# A minibinder against a putative nickel-responsive regulator

The target, a putative nickel-responsive regulator from Pseudomonadota: MATSKPSTALVSRISVSLAPKLLDELDQMVVSRGFASRSHALSEMVSTGLAEHQRQLGEEVMVGNITLHYDRTVPGLQRQLADLQFHYIDEVISSLHVQLSHQQVMEVILVQGQAQRLQHIADEMATRRGVIVGRLQLLAAIMPPTQLPVAAEQAAPRRAPDRAAAPTQLASRPKR

The starting minibinder, 64 residues long: DNYSPEAVAEYEAAKAEFYAELLAAESPDEVTEIHIRFIFRARRILGEGPGPKPRFYYFFRFNQ

Predicted starting complex, target first:
């Protein structure tokens, strides 16, 4: 039933249905924590939940691409960038190292993680001396998600890293 | 953990296509798109199981 409140629109009214057990738990909390009413308790819980939801939006796992253009002749730069990629092994999915003319490299680094953390990683790489361009593009900005993979839980930090060559196969078996 | 011969063959074909597409790419945005498409395809072929996702590292050089 809609309640008309044209002159005091500081609050709105809603109706909710709760499972009986949940309602009992709410009523117990109202008493134990000293809320003035069910409405007061619910308002606090909704406010808290919305604040947490807003914080989690900044923590959503995203896929992105970091593109670096840099001069390969700068002493130590390639090593520093490689060390950074290893340091962030939980976020770095794939690295494509493209050699260009004039001793330049374009490195295309596919990353996955919280958007804020991905931006931090990109900034850390882009500010190295000798990096000409460094930028992060989130996957939604690069291509529409028509077949985005399900964001997987990261397992252990690393899992048989390999040299830059072919993809890592699980069975590094003795070959003859 | 073991990859079937069919999965290995499919991965190698996808990788050959990936390098061919890179050779024809005309911009950094194209290289990025080609890389992303290939990696997620490769993960589907090789890393669909419950274990940790494989990590990839590739070199490419434009021949002029």
């Amino acid at each position: 039933m809609a309640t008309s409140k044209p002159s005091t629109a500081l609050v709105s009214r809603i109706s909710v249905s709760l499972a009986p057990k949940l309602l009992d738990e709410l009523d117990q909390m109202v008493v134990s924590r000293g809320f003035a009413s069910r409405s007061h308790a619910l308002s606090e819980m909704v406010s808290t939940g919305l604040a947490e939801h807003q914080r989690q939006l900044g923590e959503e796992v995203m896929v992105g691409n970091i593109t670096l253009h840099y001069d390969r002749t700068v002493p130590g730069l390639q090593r520093q960038l490689a060390d950074l990629q290893f340091h962030y092994i939980d976020e770095v999915i794939s690295s494509l190292h493209v050699q260009l003319s004039h001793q330049q490299v374009m490195e295309v680094i596919l990353v996955q993680g919280q958007a804020q953390r991905l931006q931090h990683i990109a900034d850390e790489m882009a500010t190295r001396r000798g990096v000409i361009v460094g930028r992060l593009q989130l996957l939604a900005a690069i291509m529409p998600p028509t077949q985005l993979p399900v964001a997987a839980e990261q397992a252990a930090p690393r899992r048989a890293p390999d040299r830059a060559a072919a993809p890592t196969q699980l069975a590094s078996r003795p070959k003859r | 953990d073991n990859y079937s011969p069919e999965a290995v063959a499919e991965y190698e074909a996808a990788k050959a296509e990936f390098y061919a597409e890179l050779l024809a790419a005309e911009s950094p945005d194209e290289v990025t798109e080609i890389h992303i498409r290939f990696i997620f395809r490769a993960r589907r072929i090789l890393g669909e199981g419950p274990g940790p996702k494989p990590r990839f590292y590739y070199f490419f050089r434009f021949n002029q």

The site centred on a target β-strand running from Ile93 to Gln99. The binder laid its own strand alongside, paired through backbone hydrogen bonds from Phe56, Tyr58 and Phe60. Binder helix 2 covered the adjoining sheet, including target Met106, Val108 and Leu110, while helix 1 rested against target Leu96.

All structures and binding effects here were computed, and none has been tested by experiment. Each round compared a variant with the parent sequence, the best design up to that point, and mutations were carried forward only where stated.

## The paired strand and helix 2

In round 1, the binder bearing Y58K+F60Y was predicted to hold the target far less well than the parent sequence. Both positions had made backbone hydrogen bonds to the target strand, but the variant could not be placed reliably. Backbone pairing may depend on the side chains that support it, although the two mutations were not separated.

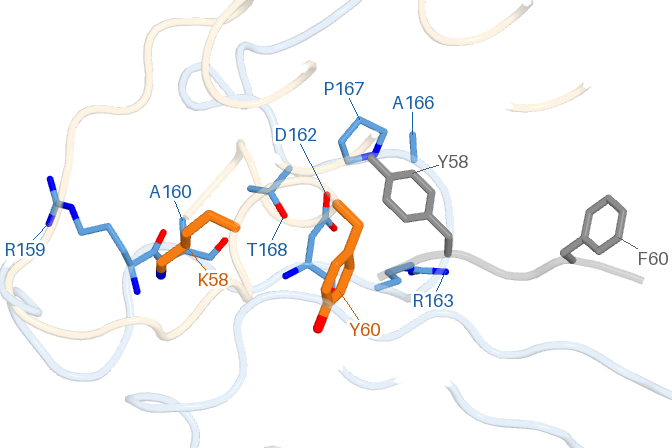
Y58K+F60Y overlaid on the parent pose near target Arg159, Asp162 and Arg163, with old side chains gray, new ones orange and target residues blue. Throughout, dashed lines are the polar contacts of just the one model drawn; some don't hold up in repeat predictions, and the text doesn't count them.

For H35Y+Y57F in round 2, modelling indicated impaired binding. Binder His35 had hydrogen-bonded to target Ser94 while nestling against Ser95, Leu96 and Val108, and binder Tyr57 had lain against target Ser95. No dependable pose emerged. A tyrosine may have been too large for the space the histidine occupied.

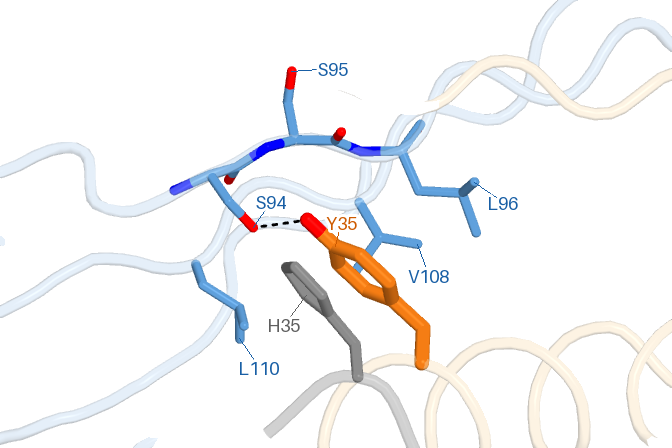
H35Y among target Ser94, Leu96 and Val108.

The prediction for P52S+F59E in round 3 was that binding held about steady, so the parent sequence stayed. Binder residue 52 had no stable contact in either form. Glu59 preserved the packing on target His97 and added a hydrogen bond to Gln99, but the binder shifted and shed packing elsewhere, perhaps cancelling the gain.

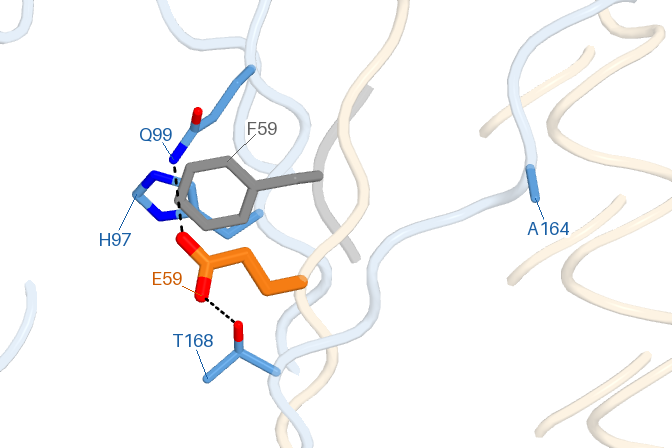
F59E beside target His97 and Gln99.

With L46A+F59L in round 4, the binder was expected to bind far more weakly than the parent sequence. Binder Phe59 had leaned on target His97, whereas Leu46 had no lasting target contact. The variant had no trustworthy pose, leaving the cause open. Shortening Leu46 might have loosened the binder's own fold.

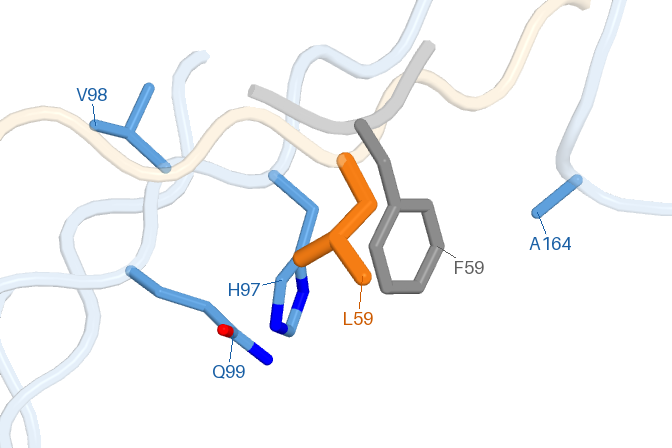
F59L overlaid on the parent pose near target His97 and Gln99.

## The two ends of the strand

Modelling of P28L+F62W in round 5 gave greatly improved binding. In binder helix 2, Pro28 had touched target Met106, and Leu28 reached Leu100 as well. Just beyond the binder strand, Phe62 had packed against target Val98 and Leu100; Trp62 kept the latter contact and formed a backbone hydrogen bond with Gln99.

The two larger hydrophobic side chains thus converged on target Leu100, plausibly burying it well enough to outweigh some packing lost elsewhere. Neither could be credited alone, and both entered the parent sequence.

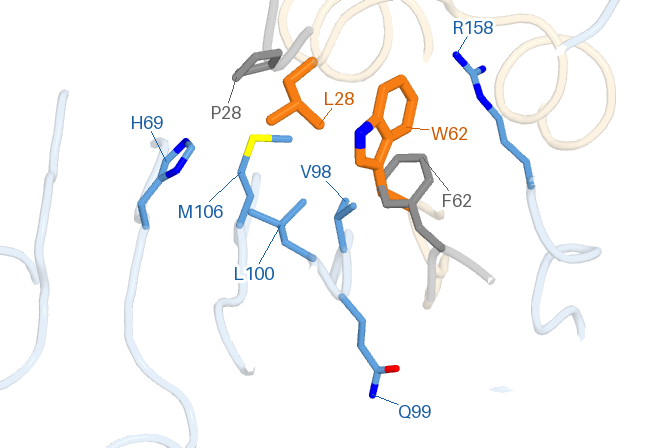
P28L+F62W around target Gln99, Leu100 and Met106.

For R55W+F60Y in round 6, the upshot was that predicted binding deteriorated. Binder Arg55 had hydrogen-bonded to the backbone of target Ile89. Trp55 instead lay against target Gln85, Phe86 and Val92, apparently a poor exchange. Binder Tyr60 kept the strand pairing, hinting that Y58K had been the more disruptive mutation in round 1, albeit in a different parent.

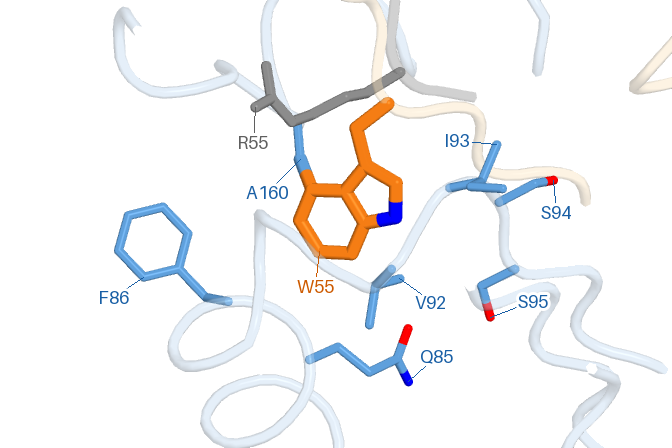
R55W near target Gln85, Phe86 and Val92.

## The helices and the strand's flanks

The round 7 variant, Y11L+H35L, was predicted to bind far worse than the parent sequence. Binder Tyr11 had no regular target partner, but His35 had supplied a hydrogen bond to target Ser94 that a leucine side chain cannot make. That loss could explain why no convincing pose was found, though an effect of Y11L on the fold remained possible.

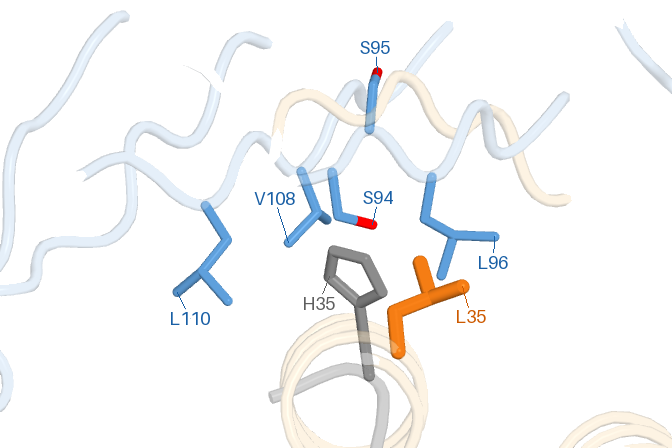
H35L overlaid on the parent pose among target Ser94, Leu96 and Val108.

Round 8 introduced L23R+R61D, and the model returned improved binding. Binder Arg61 had hydrogen-bonded to target Gln99 but also sat near target Arg159, a like charge. Asp61 gave up the bond while still packing on Gln99, and relief of the repulsion was a plausible benefit. In binder helix 1, Leu23 had grazed target Gln154 and Arg23 found no stable partner, but neighbouring Leu22 regained target Leu96. Both mutations were carried forward.

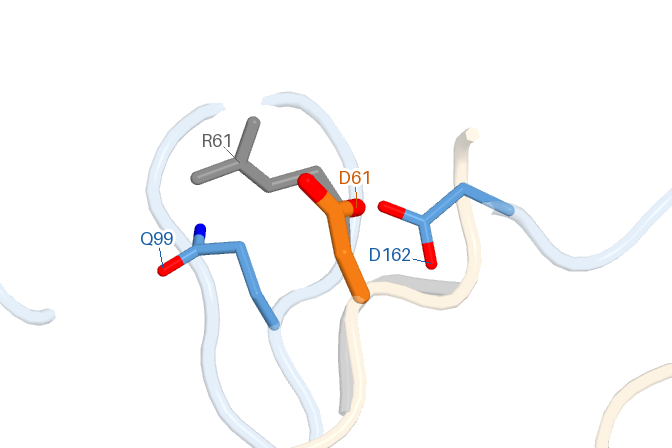
R61D with target Gln99 and Asp162.

The computed verdict on W62R+Q64I in round 9 was a steep decline in binding. Binder Arg62 only brushed target Gln99, having lost both the backbone hydrogen bond and the tryptophan's packing on Leu100. Binder residue 64 merely traded one glancing contact for another, so uncovering target Leu100 and fraying the strand seemed the likelier causes.

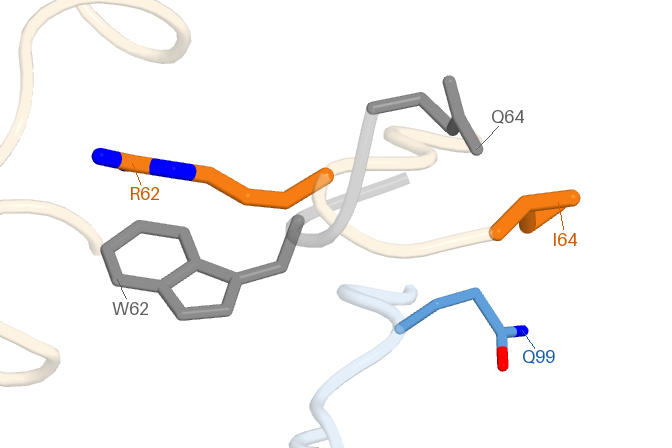
W62R+Q64I near target Gln99.

In round 10, the binder carrying Y19D+F56L was modelled as binding less well than the parent sequence. Leu56 kept the backbone pairing with target Ile93 and Ser95 but lost the packing and backbone hydrogen bond that Phe56 had made with Ser94. In binder helix 1, Asp19 lost a faint contact with target Ala165, and Leu22 slipped off target Leu96. Either mutation could have been responsible.

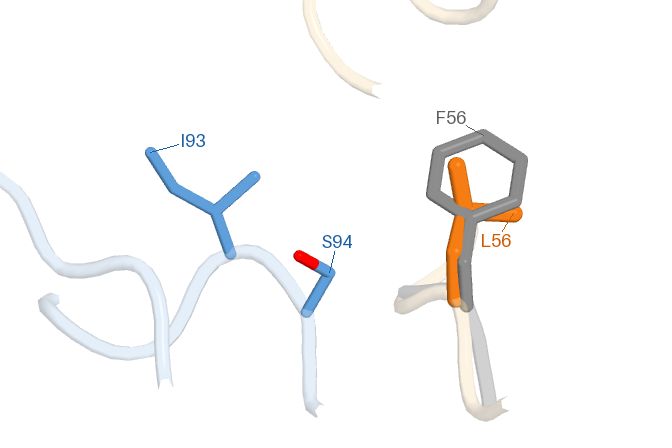
F56L beside target Ile93 and Ser94.

## The middle of the strand

Calculations on Y57E+F60R in round 11 showed severely impaired binding. Binder Tyr57 had covered target Ser95, and Phe60 had paired with target His97 and Gln99. The variant's position was too uncertain to assign contacts. Aromatic residues generally favor β-structure, so replacing two with charged residues may have destabilized the strand.

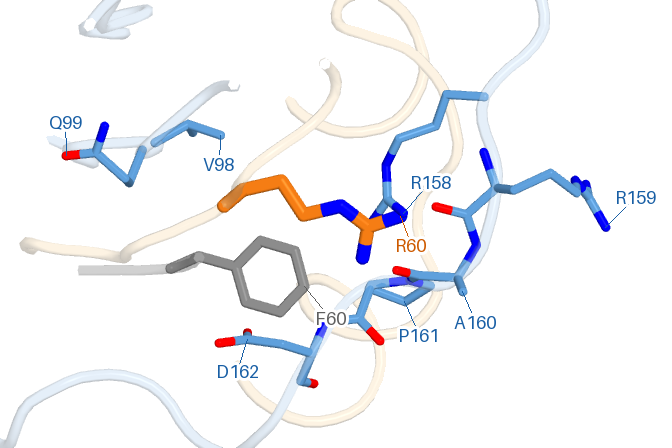
F60R overlaid on the parent pose near target Val98, Gln99 and Arg159.

With Y58T+F59E in round 12, predicted binding fell sharply. Binder Thr58 retained its backbone bonds, Glu59 kept target His97 but lost the packing on Gln99, and binder Leu22 left target Leu96. Because F59E had been tolerated in round 3, suspicion fell on removal of the Tyr58 ring. However, the parent sequence now held Asp61, which might have made a nearby glutamate less welcome.

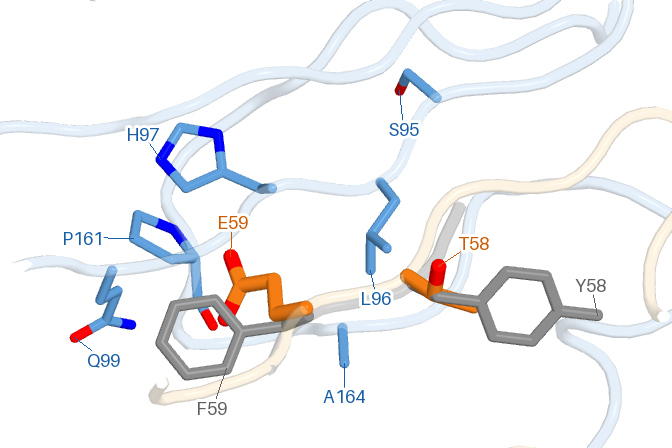
Y58T+F59E along target Ser95, Leu96, His97 and Gln99.

## The loop before the strand

The binder bearing P52S+P54R in round 13 was predicted to hold the target better than the parent sequence. Its residue 52 still lacked a stable contact, and Arg54, like the proline before it, only skimmed target Ile93. These contacts did not explain the gain, although removing two prolines may have let the loop settle differently as the pose shifted. Both mutations joined the parent sequence.

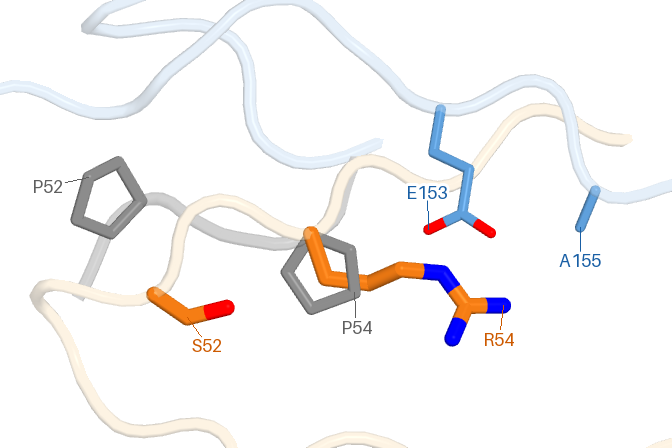
P52S+P54R with target Glu153 and Ala155.

For P50D+W62V in round 14, the model reported weaker binding. Binder Pro50 had packed against target Ile142 and made a backbone hydrogen bond to Gln112, whereas Asp50 scarcely reached Gln112. Binder Val62 retained target Gln99 and Leu100 but lost Arg173, and binder Leu28 also came away from Leu100. The small valine may have been unable to hold that hydrophobic cluster together.

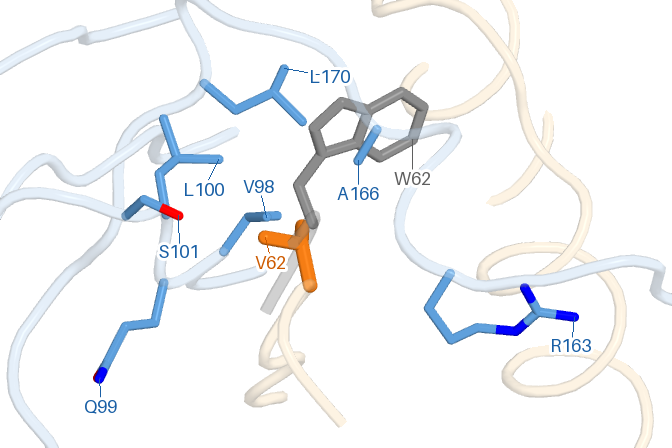
W62V beside target Gln99, Leu100 and Ser101.

The forecast for K15L+R55Y in round 15 was that binding deteriorated. Binder residue 15 made no steady contact before or after. Arg55 had hydrogen-bonded to the backbone of target Ile89 and Val92, while Tyr55 bonded to target Gln85 and packed along Val92 through Ser95. As with tryptophan, broader packing apparently failed to replace arginine's bonds to the backbone.

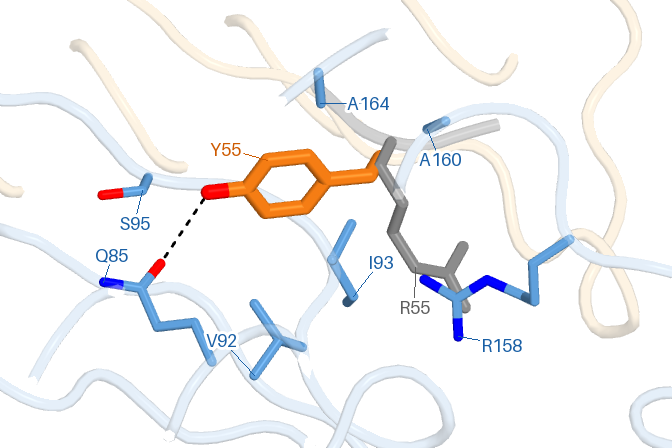
R55Y near target Gln85, Val92 and Ile93.

## The surface around target Leu96

In round 16, the Y58F+F60V variant was expected to bind worse than the parent sequence. Both binder positions kept their backbone pairing, and Val60 even added packing on target Leu96 and Val98. The contacts therefore offered no explanation; the missing hydroxyl or ring may have served the binder's own structure.

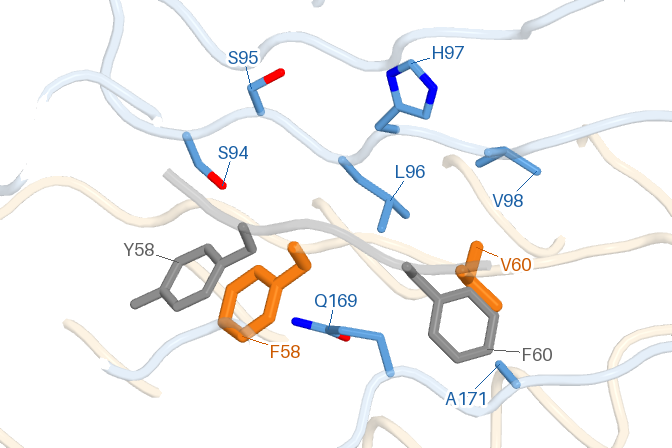
Y58F+F60V along target Ser95, Leu96, His97 and Val98.

Modelling of Y58L+W62Q in round 17 pointed to impaired binding. The backbone bonds survived, and binder Leu58 gained contact with target Leu96. Binder Gln62 still touched target Leu100 but lost Arg173, and binder Leu28 moved from target Leu100 to Thr67. The same rearrangement had accompanied Val62, suggesting that the bulky tryptophan helped organize this end of the interface.

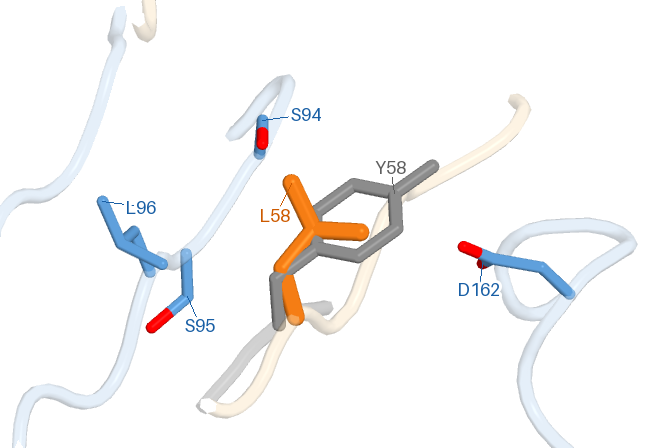
Y58L beside target Ser94, Ser95 and Leu96.

For H35R+R55K in round 18, the predicted result was a large loss of binding. No reliable pose remained to show whether the hydrogen bonds of binder His35 and Arg55 had any replacement. Arginine was probably too long and too charged for the enclosed spot by target Ser94, and lysine offers fewer hydrogen-bonding options than arginine at binder position 55.

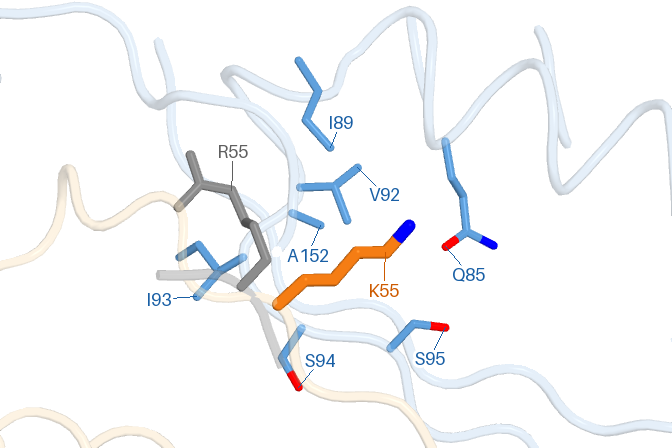
R55K overlaid on the parent pose near target Ile89, Val92 and Ile93.

## The whole interface

The best design overall was the round 13 variant, which carried L23R+P28L+P52S+P54R+R61D+F62W. Its interface was modelled with confidence, and it was predicted to bind far better than the starting design.

Its sequence: DNYSPEAVAEYEAAKAEFYAELRAAESLDEVTEIHIRFIFRARRILGEGPGSKRRFYYFFDWNQ

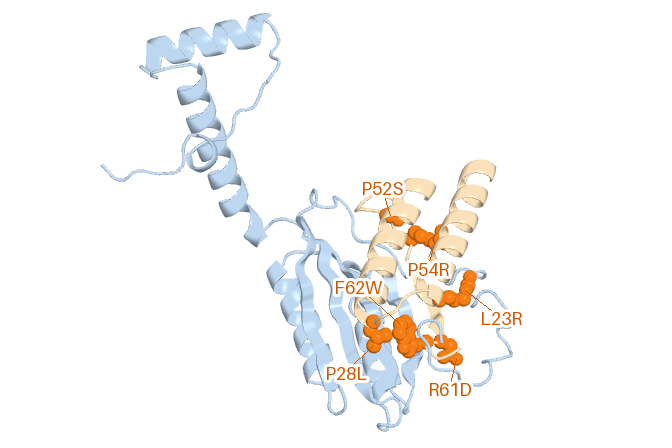
The final complex, with the target pale blue, the binder pale orange and side chains that differ from the start as orange spheres.

The predictions favored a binder that paired with target Ile93 through Gln99 using an aromatic strand, Phe56 through Phe60. At one end, they favored large hydrophobic side chains, binder Leu28 and Trp62, meeting over target Leu100. At the other, they favored binder Arg55 bonding to the target backbone, preceded by a loop that kept Pro50 but lacked prolines at 52 and 54. In helix 2, they favored the compact, polar His35 against target Ser94, with Val31, Ile36, Ile39 and Phe40 providing hydrophobic cover for the sheet. Aspartate appeared preferable to arginine at binder position 61.

The changes to avoid in the binder were replacement of His35, aromatic residues at 55, charged or smaller residues at 58 and 60, and loss of Trp62. Because every mutation was made alongside another, these preferences for single positions remained inferences.